Target, phage gp6-like head-tail connector protein (the sequence may be one domain of it): MTLEELKLAMRIDHNFDDGFIQRLKDTAEDYIKDAVTLSPNRDAFFQNNPKFDTAVMFLVGAWYEQRVSSMDKALQEIPFGVTNFIQQFRGAYTDGI

Starting binder, a 73-residue minibinder: SLKRLRRAIKRDIAQFKFFIDGLENANPGKPKPEKILQIIATLKEQKAIAQGNLAEAEAAIVAAGGDPDDDDN

In silico complex, binder last:
């Protein structure tokens, strides 16, 4: 998922928060991946994965709505729906090797 | 608590609706990219799952003698 796709979903039509949203996106991607597996081969499972893109979008949207000023606070604000995504990924995960 | 779980699920459903409506109404008059269509379909699937979970939580509150429309724990 690109930054522009994420902003479209969040209904953001300016660029003033682009750096912040990119950091939230990168943090959300790592958070979800780490919650599913620490395998060094994990990226293949999440590449071109619409469910993963949706989970990232859902988490970033929640963090941005709360105007989280630090990543420590962001990690305390995990929507229940993101937990459901993580459980689905854990059940489906393979190393793809 | 069940009532806290119910509120969390309702918040999730509202968030799914927000993204679905935003993406469906984006760039009016233009065909949607395939990736955006896949994301909308995923959001709708996950919203339906959340609605089922909401119904289960409300039924559990009623079974325990509570009122699901009462947000007080």

No binding measurements inform this document: the structures and the outcomes alike are computed.

The target site is a greasy patch with a polar rim. Target residues L8, A9, M10, M57 and F58 form one part of the patch, and F80 and F85 another. Around them lie charged and polar groups, among them E5, R11, K51, D53 and Q88. The binder covers this surface with two helices. Its helix 1 lays L5, I9, F16, F19 and L23 against the greasy patch, with D12, Q15 and F18 among them. Its helix 2 adds I39 and L43, flanked by K35, Q38, T42 and Q46.

Each trial makes one edit to the reference, the best design so far. An edit predicted to improve binding is carried forward; any other is dropped.

## Trial 1: D12Q

The binder's D12, on helix 1, touches target F58 and F80, and its side chain hydrogen-bonds to the backbone of target G81. The edit swaps this acid for a longer, neutral amide.

Following D12Q, the complex with the target is predicted to be much less stable, so the reference stays as it is. Q12 still touches F80 and G81, but the hydrogen bond and the F58 contact are gone. The likely reason is the loss of the negative charge, which makes aspartate a strong hydrogen-bonding partner.

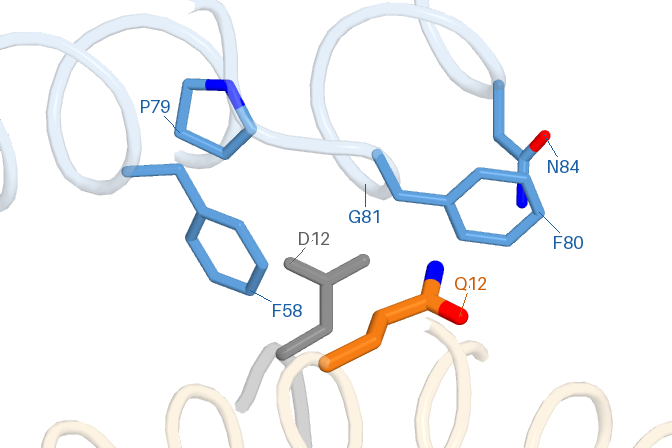
Close-up of D12Q, with the old side chain gray, the new one orange, and target residues F58, P79, F80, G81 and N84 blue. The close-ups each come from a single predicted structure, whose polar contacts are dashed; a bond that most other predictions lack is treated as absent in the text.

## Trial 2: F18L

F18, on helix 1, rests against target M10 and R11, and its backbone hydrogen-bonds to R11. The edit trades the aromatic ring for a smaller, greasy side chain.

The predicted effect of F18L on binding is strongly negative, and F18 is kept. The model does not place L18 with confidence, so its contacts can't be compared. One plausible reason is that leucine, lacking the flat ring, covers M10 and R11 less well.

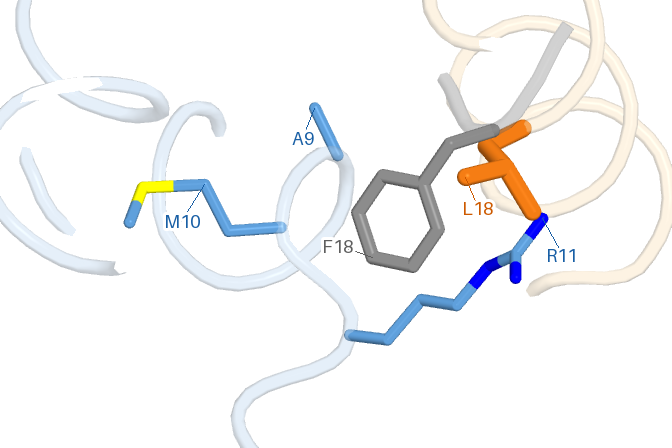
Close-up of F18L beside target residues A9, M10 and R11.

## Trial 3: D12S

The edit returns to D12, with its contacts to target F58 and F80 and its hydrogen bond to the G81 backbone. Serine is shorter and uncharged, though still polar.

Bearing the D12S substitution, the binder is predicted to bind the target far less strongly, and the reference is unchanged. S12 has no reliable modeled position. As with glutamine, the negative charge is lost, which may again be what costs binding.

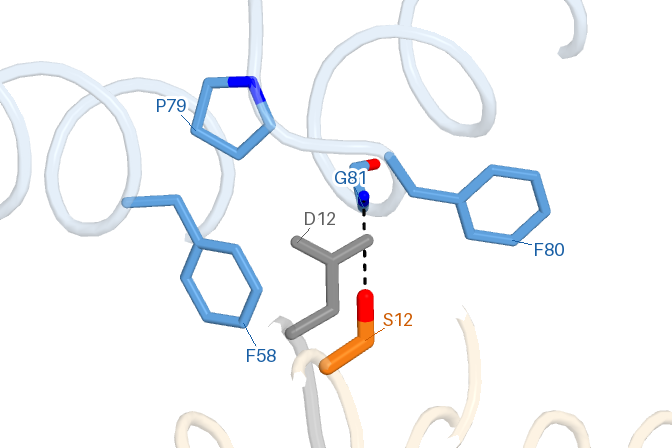
Close-up of D12S, with target residues F58, P79, F80 and G81.

## Trial 4: Q46I

Q46, on helix 2, touches target F85 and hydrogen-bonds to target Q88. Isoleucine is greasy and cannot form that bond through its side chain.

For the Q46I variant, predicted affinity for the target relative to the reference falls sharply; Q46 remains. The pose of I46 is too uncertain to read contacts from. The probable cause is that a purely greasy side chain leaves the polar Q88 without a partner.

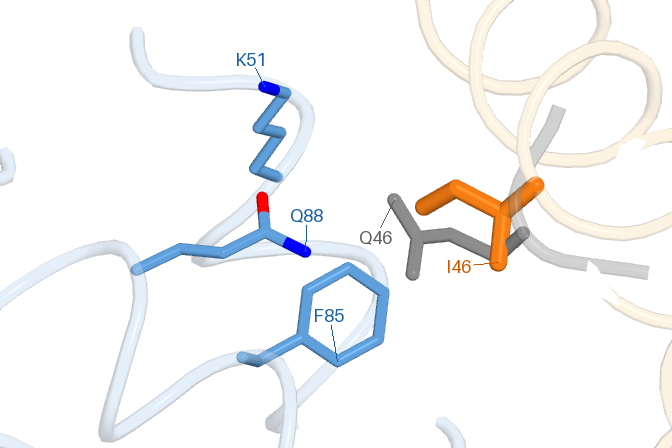
Close-up of Q46I, with target residues K51, F85 and Q88.

## Trial 5: A26F

A26 sits in the loop after helix 1 and makes a small contact with target L8. The edit puts a large aromatic ring there.

Entry — A26F, binder against the target: a predicted regression from the reference, which stands. F26 still touches only L8, while the hydrogen bond between binder Q46 and target Q88 disappears from the model. The ring may simply be too bulky for this spot, since its extra size brings no new partner.

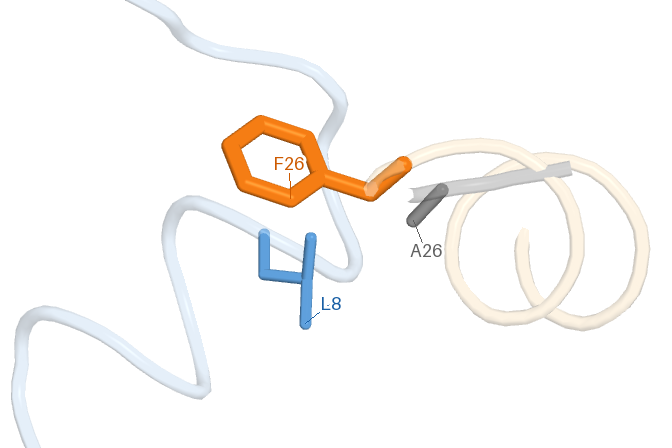
Close-up of A26F, with target residue L8.

## Trial 6: Q15A

Q15, on helix 1, lies against target F58. Alanine removes most of the side chain, including its polar amide.

When Q15A is modeled, the complex with the target is predicted to be essentially unaffected, and the edit is not carried forward. A15 still touches F58. Elsewhere, binder A8 gains contact with F80, while K35 loses its salt bridge with D53. The amide probably contributes little here, though these shifts blur the reading.

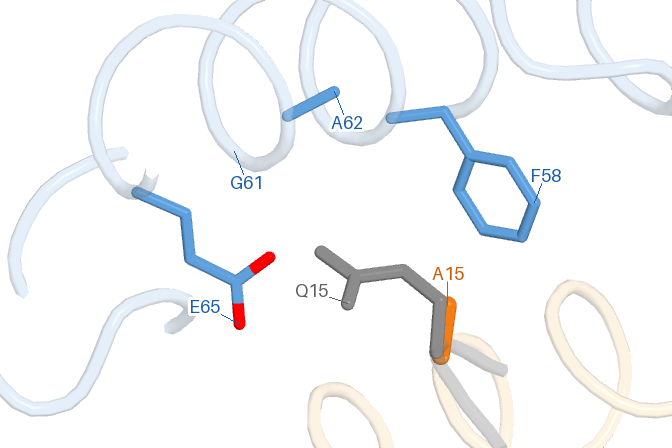
Close-up of Q15A, with target residues F58, G61, A62 and E65.

## Trial 7: L43I

L43, on helix 2, packs against target T54 and M57. Isoleucine has the same number of atoms and is just as greasy, but branches closer to the backbone.

Following L43I, the complex with the target is predicted to be less stable, and L43 stays. I43 keeps both contacts, but binder F19 loses M10 and K35 loses its salt bridge with D53. Since greasiness barely changes, the difference in side-chain shape is the likelier cause.

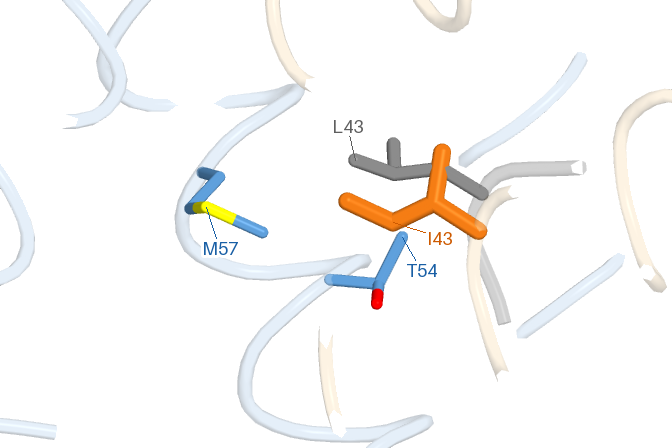
Close-up of L43I, with target residues T54 and M57.

## Trial 8: A8R

A8, on helix 1, only grazes target F80. Arginine is far longer and carries a positive charge.

The predicted effect of A8R on binding is positive, so R8 is carried forward into a new reference. R8 packs against F80, and its side chain hydrogen-bonds to the backbone of target I78. Greater reach than alanine's is the likely source of the gain, although contacts also shift elsewhere and the model does not show which one matters.

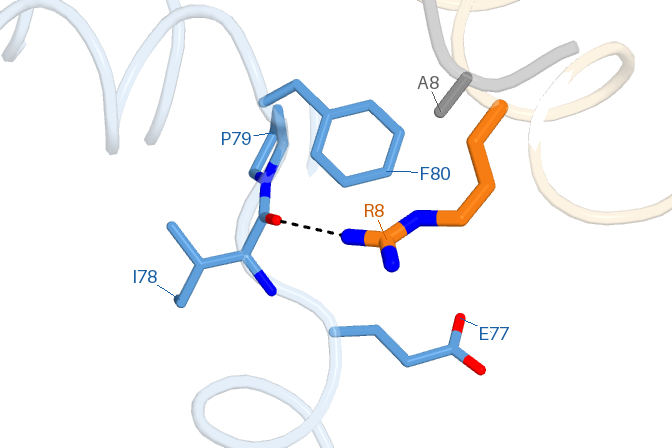
Close-up of A8R, with target residues E77, I78, P79 and F80.

## Trial 9: F19L

F19, on helix 1, touches target A9, M10, M57 and F58. The edit replaces its ring with a smaller greasy side chain.

Bearing the F19L substitution, the binder is predicted to bind the target more strongly, and the reference now holds both R8 and L19. L19 keeps A9, M57 and F58 but gives up M10, and the hydrogen bond between binder Q46 and target Q88 is present again. Leucine may fit this greasy spot with less crowding than phenylalanine.

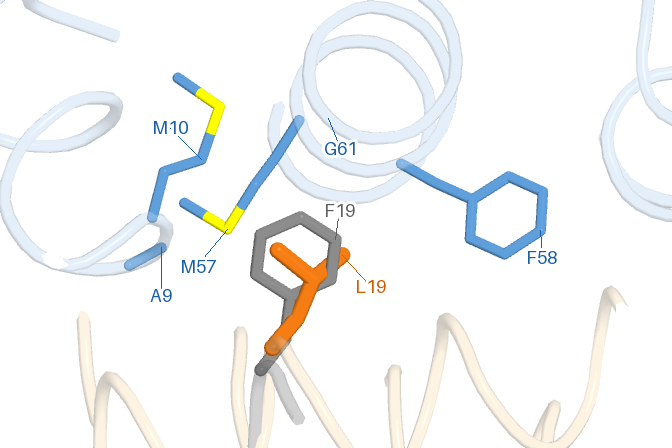
Close-up of F19L, with target residues A9, M10, M57, F58 and G61.

## Trial 10: L43I

The edit from trial 7 is repeated in the new reference, where L43 touches target T54 but no longer M57.

For the L43I variant, predicted affinity for the target relative to the reference falls, this time by a large margin, and L43 is kept. I43 still touches T54, while the hydrogen bond between Q46 and target Q88 is lost. Side-chain shape again seems the likeliest cause.

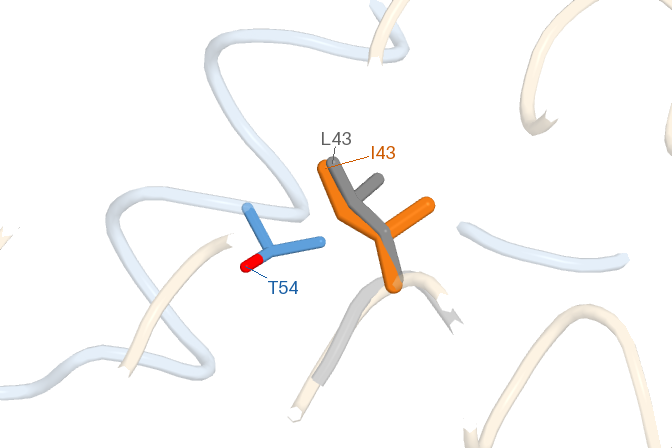
Close-up of L43I in the newer reference, with target residue T54.

## Trial 11: L5F

L5, near the start of helix 1, packs against target F80. The edit offers that ring another ring.

Entry — L5F, binder against the target: no predicted change from the reference, which keeps L5. F5 holds the F80 contact. Binder R8 gains a salt bridge with target E77, but Q46 loses its bond to Q88. Both side chains are greasy, which probably explains why either serves against F80.

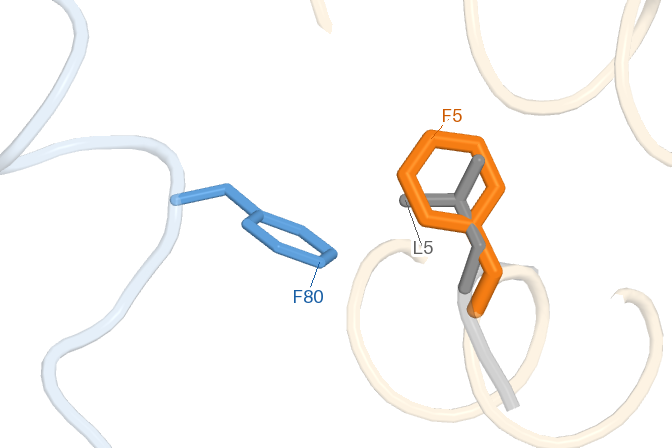
Close-up of L5F, with target residue F80.

## Trial 12: F16E

F16, on helix 1, sits against two target rings, F58 and F85. Glutamate replaces the ring with a negative charge.

When F16E is modeled, the complex with the target is predicted to be destabilized, and F16 stays. E16 still touches F58 but loses F85. A charged group is likely a poor partner for this aromatic pair, because burying it against greasy surface costs it its water.

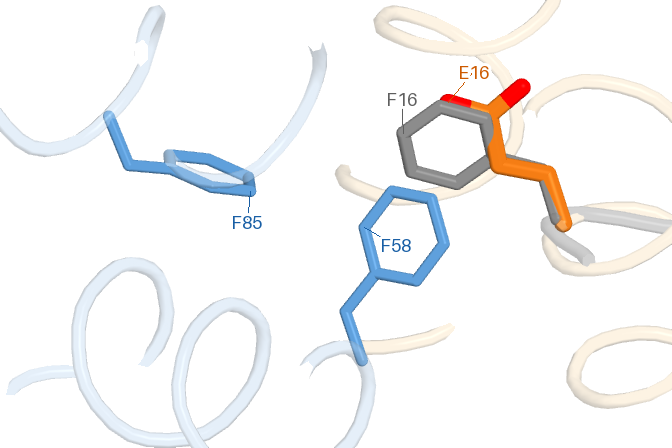
Close-up of F16E, with target residues F58 and F85.

## Trial 13: Q38N

Q38, on helix 2, touches target P50. Asparagine carries the same amide on a shorter side chain.

Following Q38N, the complex with the target is predicted to be about equally stable, and the reference keeps Q38. N38 still reaches P50, though K35 loses its salt bridge with target D53. The likely reason is how mild the swap is: the same polar group, with the same neighbor.

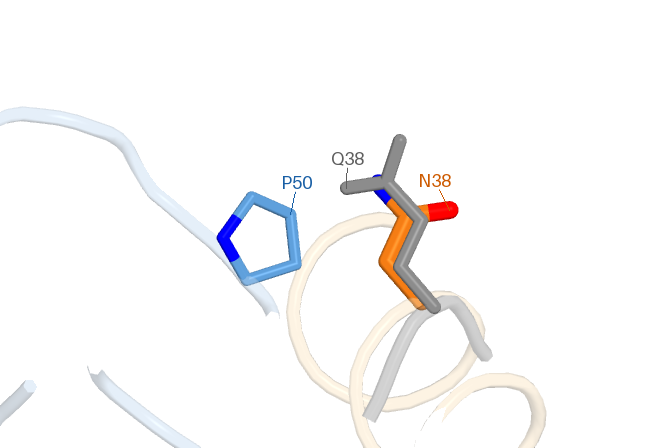
Close-up of Q38N, with target residue P50.

## Trial 14: N53Q

N53, on helix 2, comes only marginally close to target N84. Glutamine keeps the amide and extends it.

The predicted effect of N53Q on binding is positive, and Q53 joins R8 and L19 in the reference. Q53 now hydrogen-bonds to N84, while binder Q15 loses contact with target A62. The extra length probably lets the amide reach a polar partner.

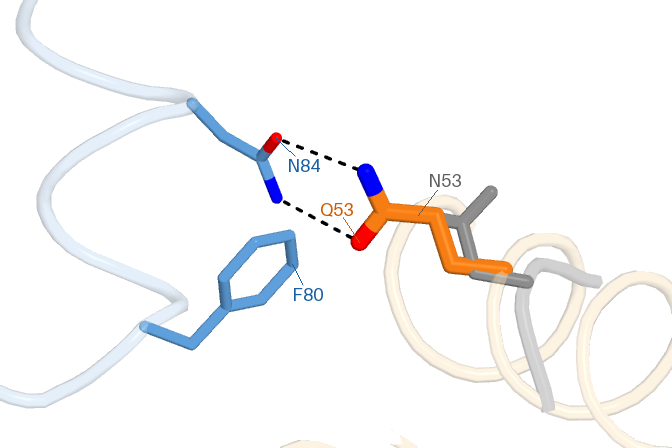
Close-up of N53Q, with target residues F80 and N84.

## Trial 15: L23F

L23, near the end of helix 1, packs against target L8, A9 and M57. The edit enlarges it to an aromatic ring.

Bearing the L23F substitution, the binder is predicted to bind the target less strongly, so L23 remains. F23 touches the same three residues, so the contact list does not explain the loss. The larger ring may fit less comfortably among them.

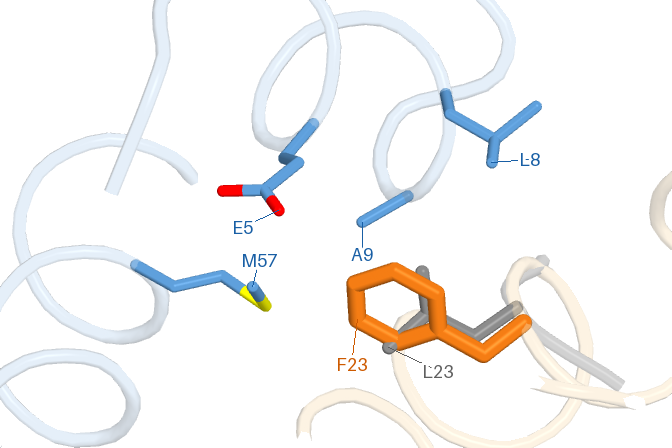
Close-up of L23F, with target residues E5, L8, A9 and M57.

## Trial 16: R8L

R8, gained in trial 8, packs against target F80 and hydrogen-bonds to the backbone of I78. Leucine is shorter, greasy and uncharged.

For the R8L variant, predicted affinity for the target relative to the reference stays about level, and R8 is retained. L8 loses the hydrogen bond and only skims F80, so the contacts do not explain the tie. The bond to I78 may be worth little overall.

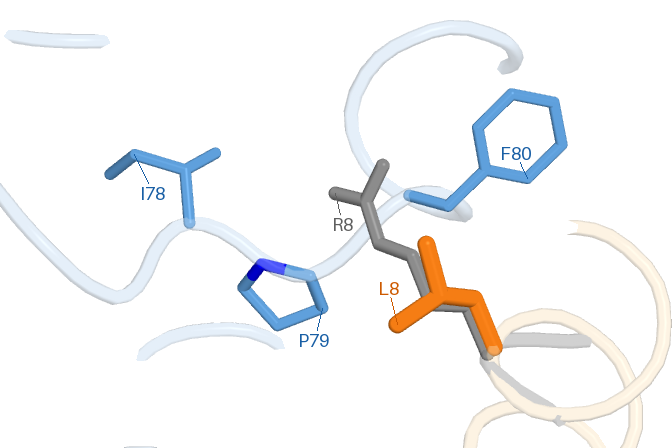
Close-up of R8L, with target residues I78, P79 and F80.

## Trial 17: Q46N

Q46 touches target F85 and hydrogen-bonds to target Q88. Asparagine is shorter but carries the same amide.

Entry — Q46N, binder against the target: practically no predicted change from the reference, so Q46 stays. N46 keeps both the F85 contact and the bond to Q88. Preserving the amide is probably what makes this swap harmless where isoleucine was costly.

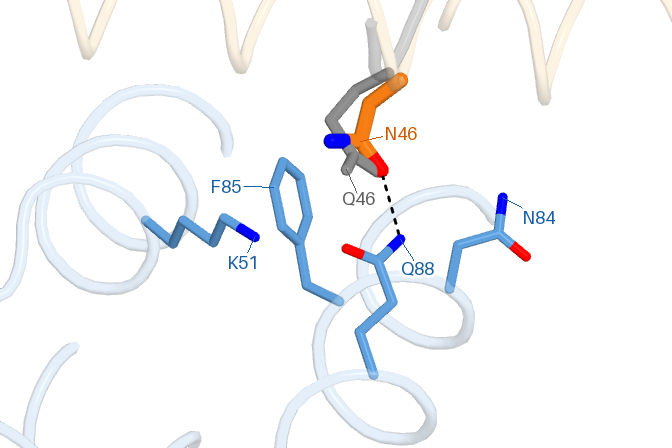
Close-up of Q46N, with target residues K51, N84, F85 and Q88.

## What this target wants from a binder

The best design overall carries A8R, F19L and N53Q, and is predicted to bind far more strongly than the starting binder: SLKRLRRRIKRDIAQFKFLIDGLENANPGKPKPEKILQIIATLKEQKAIAQGQLAEAEAAIVAAGGDPDDDDN

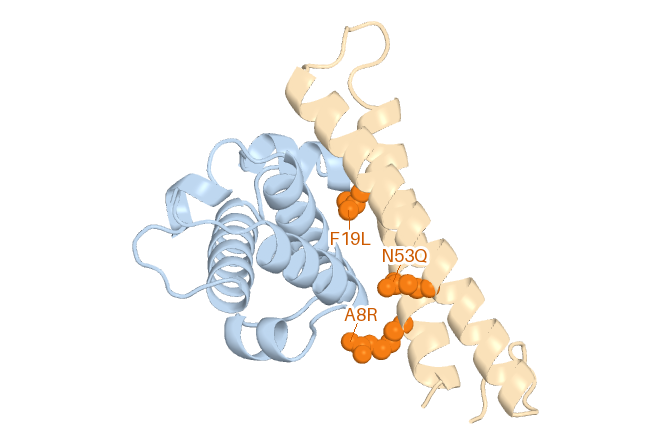
The whole final complex, target pale blue and binder pale orange, with the side chains that differ from the starting binder shown as orange spheres.

The predictions favor a greasy core of well-chosen shape. Against target A9, M57 and F58, leucine at position 19 is preferred to phenylalanine, and leucine at 23 is likewise preferred beside L8. Position 43, near T54, favors leucine over isoleucine in both references tried. Position 16 favors an aromatic ring over an acid between F58 and F85, and position 18 favors phenylalanine over leucine beside M10 and R11. Position 5 accepts leucine or phenylalanine against F80.

Polar groups matter at particular points. Position 12 calls for aspartate near the G81 backbone, as both neutral replacements are predicted to be costly. Position 46 needs an amide facing Q88, from either glutamine or asparagine, and position 53 gains from glutamine, long enough to reach N84.

Other positions are more forgiving. Position 38 takes either amide, and position 15 tolerates alanine, at least in the starting binder. At position 8, arginine improves on alanine, but leucine does about as well, so the charge itself is not clearly needed.

What to avoid, on these predictions, is a neutral residue at 12, a greasy one at 46, an acid at 16, and added aromatic bulk at 23 or in the loop at 26.